# Side-chain swaps in a minibinder against a MarR family regulator

The target was a MarR family winged helix-turn-helix transcriptional regulator from Cloacibacillus, or possibly one domain of it. The site was largely helical and combined residues from both ends of the chain. All structures and outcomes described here came from computational prediction, not measurement, and real binding may differ.

Target sequence: MFREKGLTLPQFTVMELLYNRGEQTVQSIIDKVLSSSGNITVVVRNLEQMGLVSRRDNPDDGRSYLIGISPKGKALMDETFSVHMENLAEAFSKLTTEEKETVVGILKKLK

Starting binder, 73 residues with three helices: MSNKEILIEIYNFVYKIAGKKAPFLFAQLELYFNKYIKSGGTDKKLKKKVTERLINIIEYSENPKKYIKYVYQ

Backbone model:
């Protein structure tokens, strides 16, 4: 399934982070995606080779790079998330807003 | 019912409703949840990741643009 979209699960996880949080150093990606299997440095390198992310010099630390989603990567994620968000909204259409808010409230207490 | 049992029930409910309809959104959640259960339900980092992802999924179902805004905060 994930390969039908051209991304493995670790690749998708990194793309999701960059798509939603913006540019990150490689260390920040590692820190935020600690529970993923596989080597995050290799995942980032593979995404760069696919043209889905790019790097630029970190203006705050010239020894590190900022990894950001590329225009090609953004287009892929825009399409992917648009479909998934529509499916998610339809799946939950039987629940009212109040019912959803109740479940969210319970989850916040459990955190 | 324990907090762990309540979380399991909510996870199962949300996954049953939408897990196959938005699989990319659930793949990371499923991974975190399985690790959380394997830890005996005691790992605070995994519990936080599971609860936050479940919250995000439910809130995204109301407004897809909320996904982007919520994660950036």
């Amino acid at each position: 399934m994930f390969r039908e979209k051209g991304l493995t699960l670790p690749q998708f996880t990194v793309m999701e982070l960059l798509y939603n949080r913006g540019e990150q150093t490689v260390q920040s990606i590692i820190d935020k995606v600690l529970s993923s299997s596989g080597n995050i440095t290799v995942v980032v390198r593979n995404l760069e080779q696919m043209g889905l992310v790019s790097r630029r010099d970190n203006p705050d630390d010239g020894r590190s790079y900022l990894i950001g989603i590329s225009p090609k990567g953004k287009a892929l994620m825009d399409e992917t998330f648009s479909v998934h968000m529509e499916n998610l909204a339809e799946a939950f259409s039987k629940l009212t807003t109040e019912e959803k808010e109740t479940v969210v409230g319970i989850l916040k207490k459990l955190k | 019912m324990s907090n762990k049992e309540i979380l399991i029930e909510i996870y199962n409910f949300v996954y049953k409703i939408a897990g196959k309809k938005a699989p990319f959104l659930f793949a990371q959640l499923e991974l975190y949840f399985n690790k959380y259960i394997k830890s005996g339900g005691t790992d605070k980092k995994l519990k936080k990741k599971v609860t936050e992802r479940l919250i995000n999924i439910i809130e995204y179902s109301e407004n897809p643009k909320k996904y982007i805004k919520y994660v950036y905060q």

Each round applied several swaps to the parent sequence, meaning the best design up to that point.

## Round 1

Binder helix 2 received Leu31 to Ile and Lys35 to Asn. Leu31 had grazed target Ser35 and Ser36, while Lys35 had no stable partner. With the parent sequence as the baseline, the swaps left predicted affinity about level and were not kept. Ile31 rested against target Leu34, which Asn35 also brushed. Binder Ala22 and Leu25 gained target Leu88, but Leu25 left target Met85, and these shifts apparently brought no net benefit.

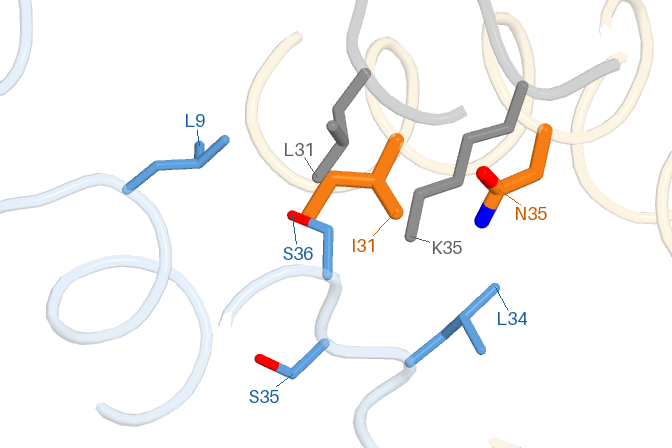
Leu31 to Ile and Lys35 to Asn near target Leu9, Leu34, Ser35 and Ser36, with old side chains gray, new ones orange and target residues blue. Throughout, dashed lines are the polar contacts of just the one model drawn; only those that persist from model to model count as bonds in the text.

## Round 2

The swaps were Val14 to Phe in helix 1, Leu31 to Ile in helix 2 and Ile68 to Pro in the binder's C-terminal loop. Val14 had touched target Phe92, Leu31 had skimmed target Ser35 and Ser36, and Ile68 had met target Tyr19. This binder was predicted to stick about as well as the parent sequence, which stayed. The larger Phe14 also reached target Val103, but other helix 1 contacts disappeared, possibly cancelling the gain.

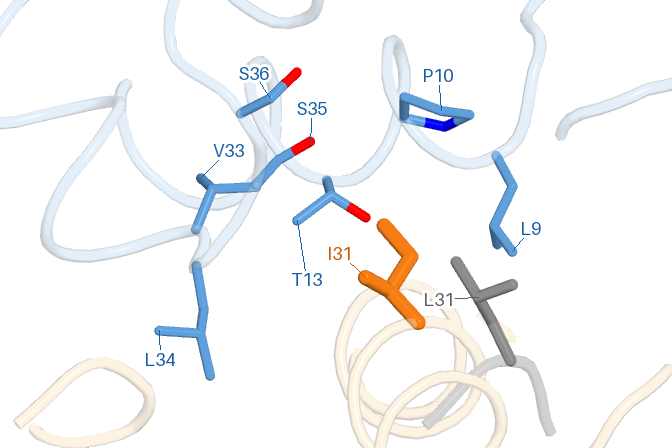
Leu31 to Ile near target Leu9, Leu34, Ser35 and Ser36.

## Round 3

This round combined Ile17 to Val, Leu31 to Phe, Lys35 to Leu and Lys45 to Asp. In helix 1, Ile17 had lain against target Ala91 and Phe92; the others had little or no contact. In the modelled complex, the variant bound far less favorably than the parent sequence and was discarded. It could not be placed reliably on the target, so its contacts offered no explanation.

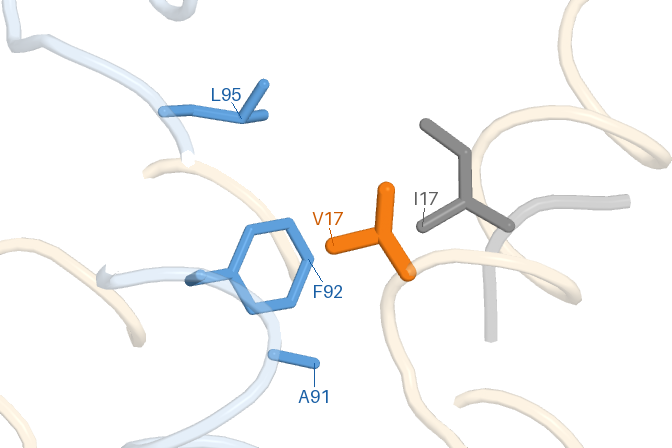
Ile17 to Val beside target Ala91, Phe92 and Leu95.

## Round 4

Leu25 to Phe in helix 2 was paired with Glu59 to Phe in helix 3. Leu25 had nestled against target Phe81, His84 and Met85, and Glu59 had grazed target Val104. Predicted affinity stayed near that of the parent sequence, which was retained. Phe25 kept the old partners and added target Leu88, while Phe59 found none. Position 25 seemed to have room for a ring without needing one.

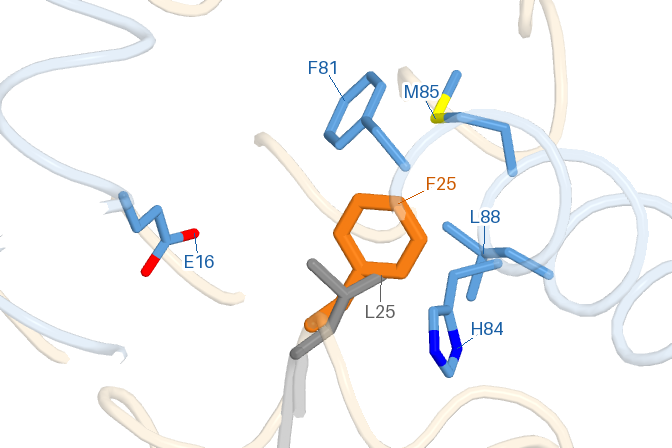
Leu25 to Phe among target Phe81, His84, Met85 and Leu88.

## Round 5

The swaps were Phe24 to Lys, Tyr32 to Gln, Glu59 to Lys and Pro64 to Gly. Phe24 in helix 2 had contacted target Phe2, Phe12 and His84, loop residue Pro64 had touched target Met85, and the others were peripheral. The binder was predicted to stick far worse than the parent sequence and was dropped. No dependable binding geometry emerged. A charge among aromatic rings or a more flexible loop may have contributed, but neither was tested alone.

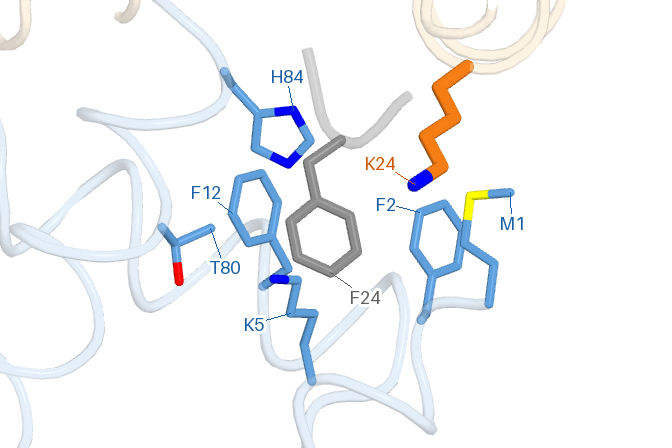
Phe24 to Lys, overlaid on the parent's pose, near target Phe2, Phe12 and His84.

## Round 6

Ile58 to Leu in helix 3 accompanied Lys66 to Glu and Ile68 to Pro in the terminal loop. Ile58 had sat among target Phe92, Lys100, Val103 and Val104, Ile68 had touched target Tyr19, and Lys66 had no lasting contact. In the modelled complex, the variant bound about as favorably as the parent sequence and was not adopted. Leu58 kept the nonpolar partners, suggesting that a similar hydrophobic side chain could serve. Neither new loop residue engaged the target.

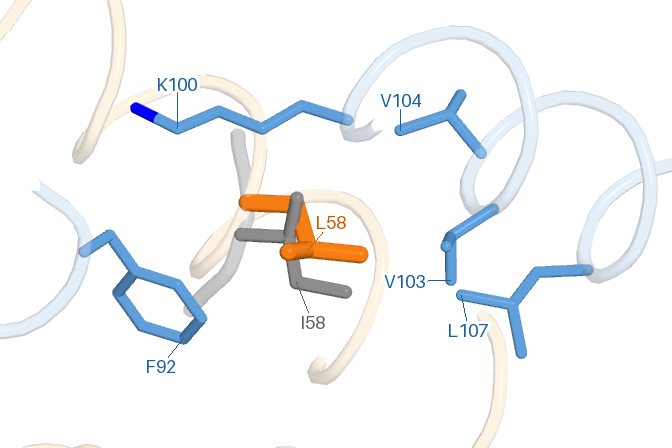
Ile58 to Leu among target Phe92, Lys100, Val103 and Val104.

## Round 7

The binder received Ile17 to Arg and Tyr32 to Asp. Ile17 had contacted target Ala91 and Phe92, and Tyr32 had brushed target Lys32. Computed affinity remained around baseline, so the parent sequence stood. Arg17 still leaned on target Phe92, plausibly through the aliphatic part of its side chain, and Asp32 had no steady partner.

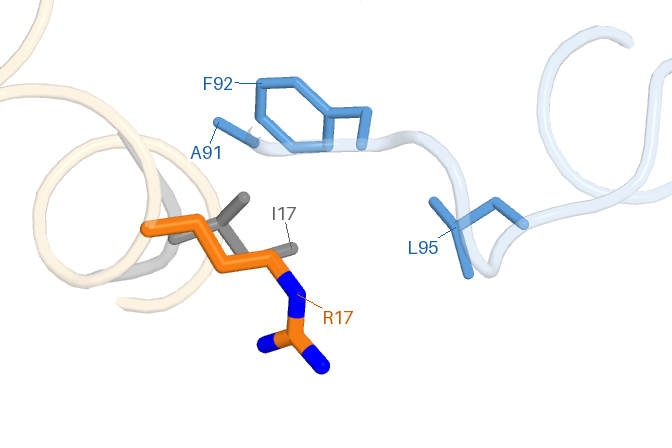
Ile17 to Arg beside target Ala91, Phe92 and Leu95.

## Round 8

Glu52 to Asn in helix 3 came with three loop swaps: Tyr67 to Pro, Ile68 to Pro and Tyr70 to Phe. Glu52 had formed a salt bridge with target Lys111. Tyr67 had hydrogen-bonded to target Asn20 and touched Phe81, Ile68 had met target Tyr19, and Tyr70 had been unengaged. This binder was predicted to stick better than the parent sequence and replaced it.

Asn52 hydrogen-bonded to target Lys111. Pro67 made no stable contact, but Pro68 settled on target Phe81 and Met85. Phe70 lay against target Glu16, Asn20 and Phe81, with a backbone hydrogen bond to Asn20. The loop appeared to have reseated, perhaps stiffened by the prolines, although Pro68 had brought no gain in earlier combinations.

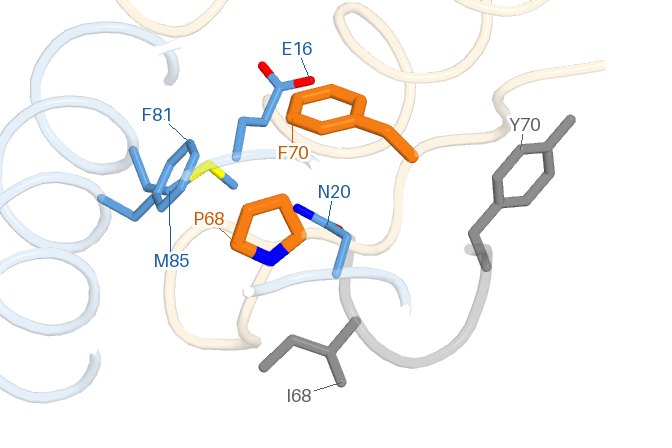
Tyr70 to Phe and Ile68 to Pro near target Glu16, Asn20, Phe81 and Met85, with the old binder overlaid on the new pose.

## Round 9

The swaps were Val14 to Pro and Lys66 to Leu. Val14 had rested on target Phe92, and Lys66 had skimmed target Met85. In the modelled complex, the variant bound far less favorably than the parent sequence and was rejected. Pro14 still touched target Phe92, but binder Ile58 lost that partner, and Leu66 had none. Proline lacks the amide hydrogen used in helical bonding, so it may have distorted helix 1.

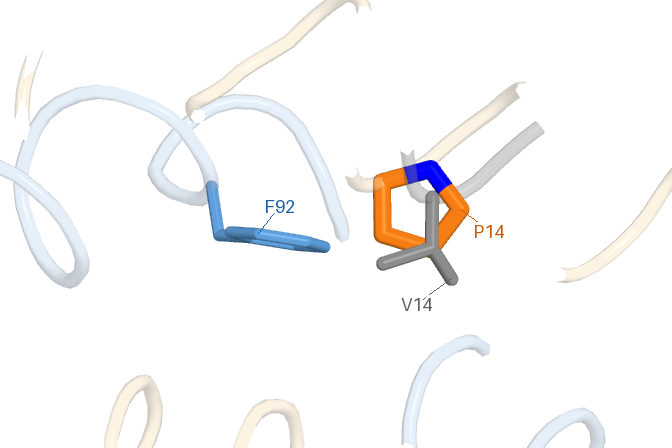
Val14 to Pro beside target Phe92.

## Round 10

This round combined Ala22 to Leu, Lys47 to Tyr, Ile55 to Asp and Tyr72 to His. Ala22, just before helix 2, had touched target His84 and Leu88. In helix 3, Lys47 had hydrogen-bonded to the target backbone at Leu110, and Ile55 had contacted target Val104, Leu107 and Lys108. Loop residue Tyr72 had hydrogen-bonded to target Glu16 and lain against Leu17 and Arg21.

Relative to the parent sequence, the swaps lowered predicted affinity and were not kept. Leu22 met target Asn87 and Leu88, and Tyr47 preserved the backbone bond. Asp55 traded its packing for a salt bridge with target Lys111, while His72 only grazed target Arg21. The losses at binder positions 55 and 72 probably outweighed the new ion pair.

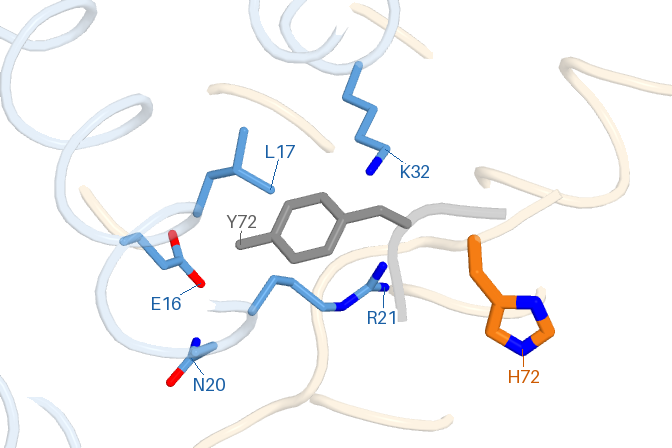
Tyr72 to His near target Glu16, Leu17 and Arg21.

## Round 11

Val14 to Ile was paired with Ile58 to Asp. Both old residues had touched target Phe92, and Ile58 had also reached target Lys100, Val103 and Val104. The binder was predicted to stick worse than the parent sequence and was set aside. Ile14 kept its contact, whereas Asp58 lost target Phe92 and Val103. A carboxylate on this nonpolar patch was the likelier cause.

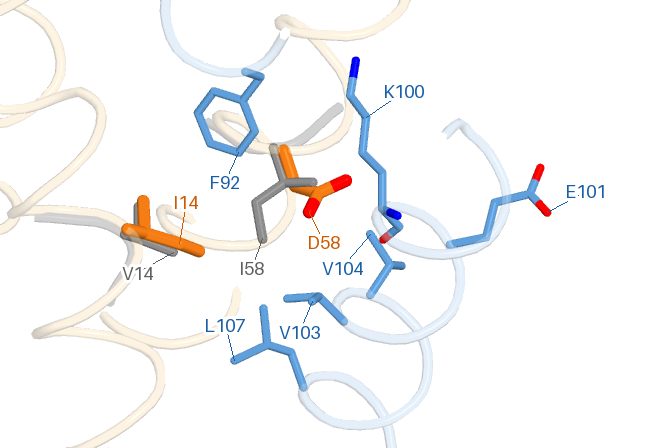
Ile58 to Asp and Val14 to Ile near target Phe92, Lys100, Val103 and Val104.

## Round 12

The swaps were Glu30 to Ile in helix 2 and Gln73 to Asp at the binder's C-terminus. Glu30 had lacked a stable partner, and Gln73 had brushed target Arg21. In the modelled complex, the variant bound more favorably and became the parent sequence. Ile30 reached target Leu9, while Asp73 only skimmed target Lys32. The added hydrophobic contact was a plausible contributor, though packing also shifted elsewhere.

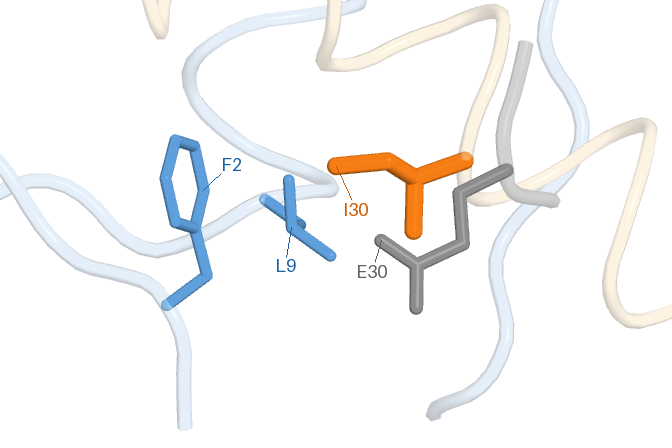
Glu30 to Ile near target Phe2 and Leu9.

## Round 13

Helix 2 received Ala27 to Met and Gln28 to Val, at positions that had touched target Phe12 and Thr13, respectively. Predicted affinity stayed close to baseline, and the parent sequence was unchanged. Met27 extended to target Phe2 and Leu9, and Val28 remained on target Thr13. The contacts did not explain why this broader packing brought no gain.

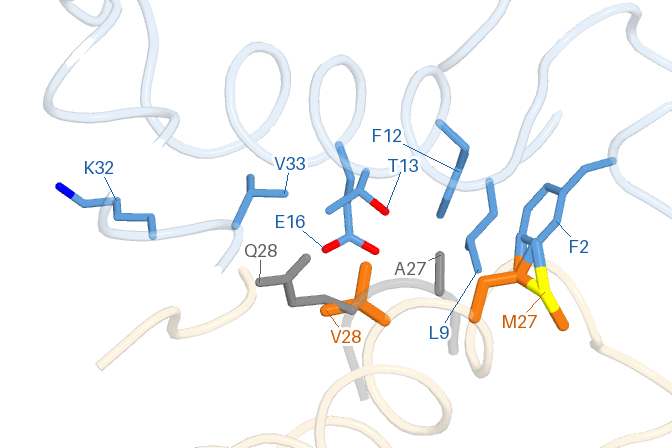
Ala27 to Met and Gln28 to Val near target Phe2, Leu9, Phe12 and Thr13.

## Round 14

Phe24 to Gly and Gln28 to His in helix 2 accompanied Thr51 to Ile in helix 3. Phe24 had contacted target Phe12, Met77, Thr80 and His84, Gln28 had touched target Thr13, and Thr51 had met target Leu107 and Lys111. This binder was predicted to stick better than the parent sequence and was carried forward.

Gly24 made a backbone hydrogen bond to target His84, His28 added a hydrogen bond to target Glu16, and Ile51 extended its packing to target Leu110. The ring at position 24 was evidently dispensable here, but the gain could not be assigned to one swap.

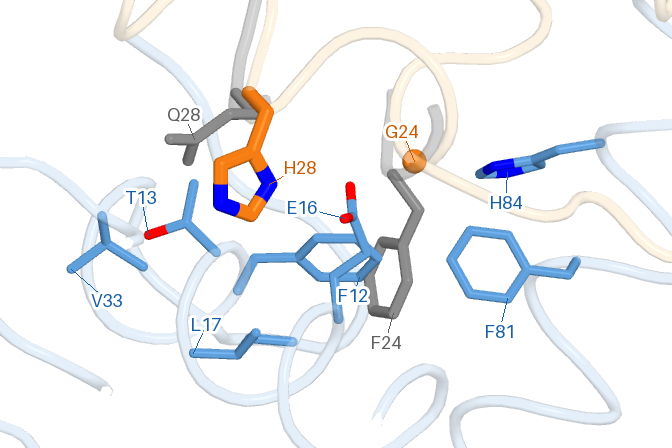
Phe24 to Gly and Gln28 to His near target Phe12, Thr13, Glu16 and His84.

## Round 15

The swaps were Ala27 to Val, Ile51 to Tyr, Pro64 to Phe and Tyr72 to Asp. Ala27 had touched target Phe2 and Phe12, Ile51 target Leu107, Leu110 and Lys111, and Pro64 target Met85, Glu86 and Ala89. Tyr72 had hydrogen-bonded to target Glu16 amid Leu17, Arg21 and Lys32.

In the modelled complex, the variant bound far less favorably than the parent sequence and was discarded. Val27, Tyr51 and Phe64 kept most of their partners, but Asp72 made only a salt bridge with target Arg21. As in round 10, losing Tyr72 was a likely factor, though added bulk elsewhere may also have mattered.

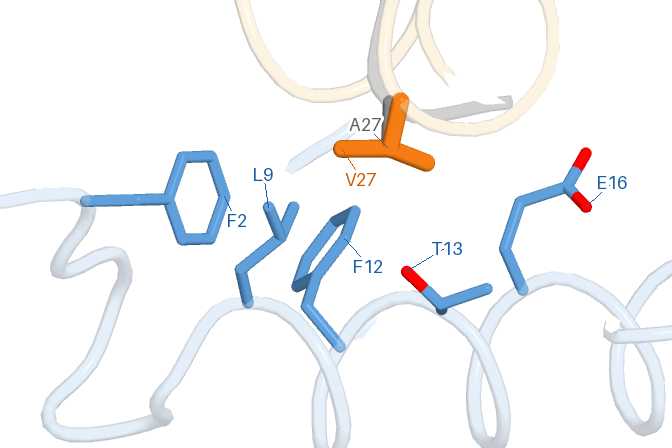
Ala27 to Val near target Phe2, Leu9 and Phe12.

## Round 16

This round combined His28 to Trp, Ile55 to Thr, Ile58 to Gln and Lys66 to Val. His28 had engaged target Thr13 and Glu16, the isoleucines had covered the patch around target Phe92, Val104 and Leu107, and Lys66 had grazed target Met85. Predicted affinity fell far below that of the parent sequence, which was retained. No trustworthy arrangement of the complex was obtained. Polar replacements for both isoleucines may have weakened hydrophobic packing, consistent with rounds 10 and 11.

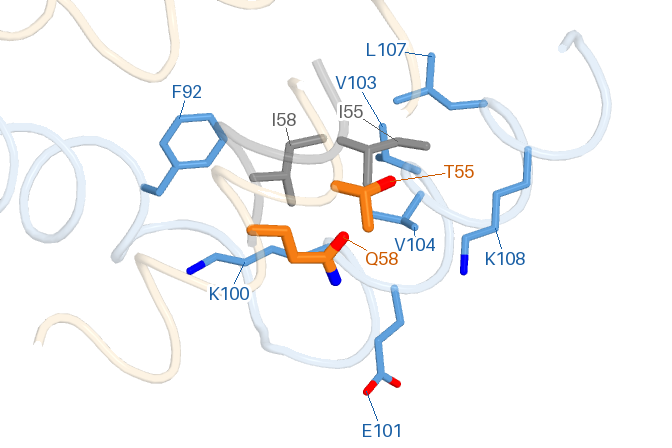
Ile58 to Gln and Ile55 to Thr, overlaid on the parent's pose, near target Phe92, Val103, Val104 and Leu107.

## Final design and target preferences

The best design came from round 14 and was predicted to bind far better than the start, with a confidently modelled interface. It carried Phe24 to Gly, Gln28 to His, Glu30 to Ile, Thr51 to Ile, Glu52 to Asn, Tyr67 to Pro, Ile68 to Pro, Tyr70 to Phe and Gln73 to Asp.

Final sequence: MSNKEILIEIYNFVYKIAGKKAPGLFAHLILYFNKYIKSGGTDKKLKKKVINRLINIIEYSENPKKPPKFVYD

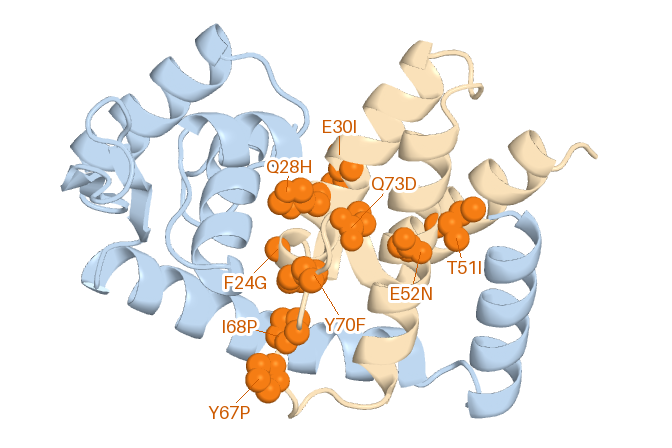
The final complex, with the target pale blue, the binder pale orange and side chains that differ from the start as orange spheres.

The predictions favored aliphatic side chains at binder positions 51, 55 and 58, against target Phe92, Val103, Val104, Leu107 and Leu110. In helix 2, they favored Leu or Phe at 25 against target Phe81 and Leu88, and Ile at 30 against target Leu9. Target Glu16 was the polar focus, met by binder His28, Arg53 and Tyr72, while binder Pro68 and Phe70 seated the terminal loop on target Phe81.

Because swaps came in groups, these preferences remained inferences. Extra bulk at binder positions 14, 25 and 27 brought no evident benefit. The predictions disfavored designs with polar residues at 55 or 58, proline at 14, lysine at 24, or His or Asp in place of Tyr72, even where a new salt bridge formed.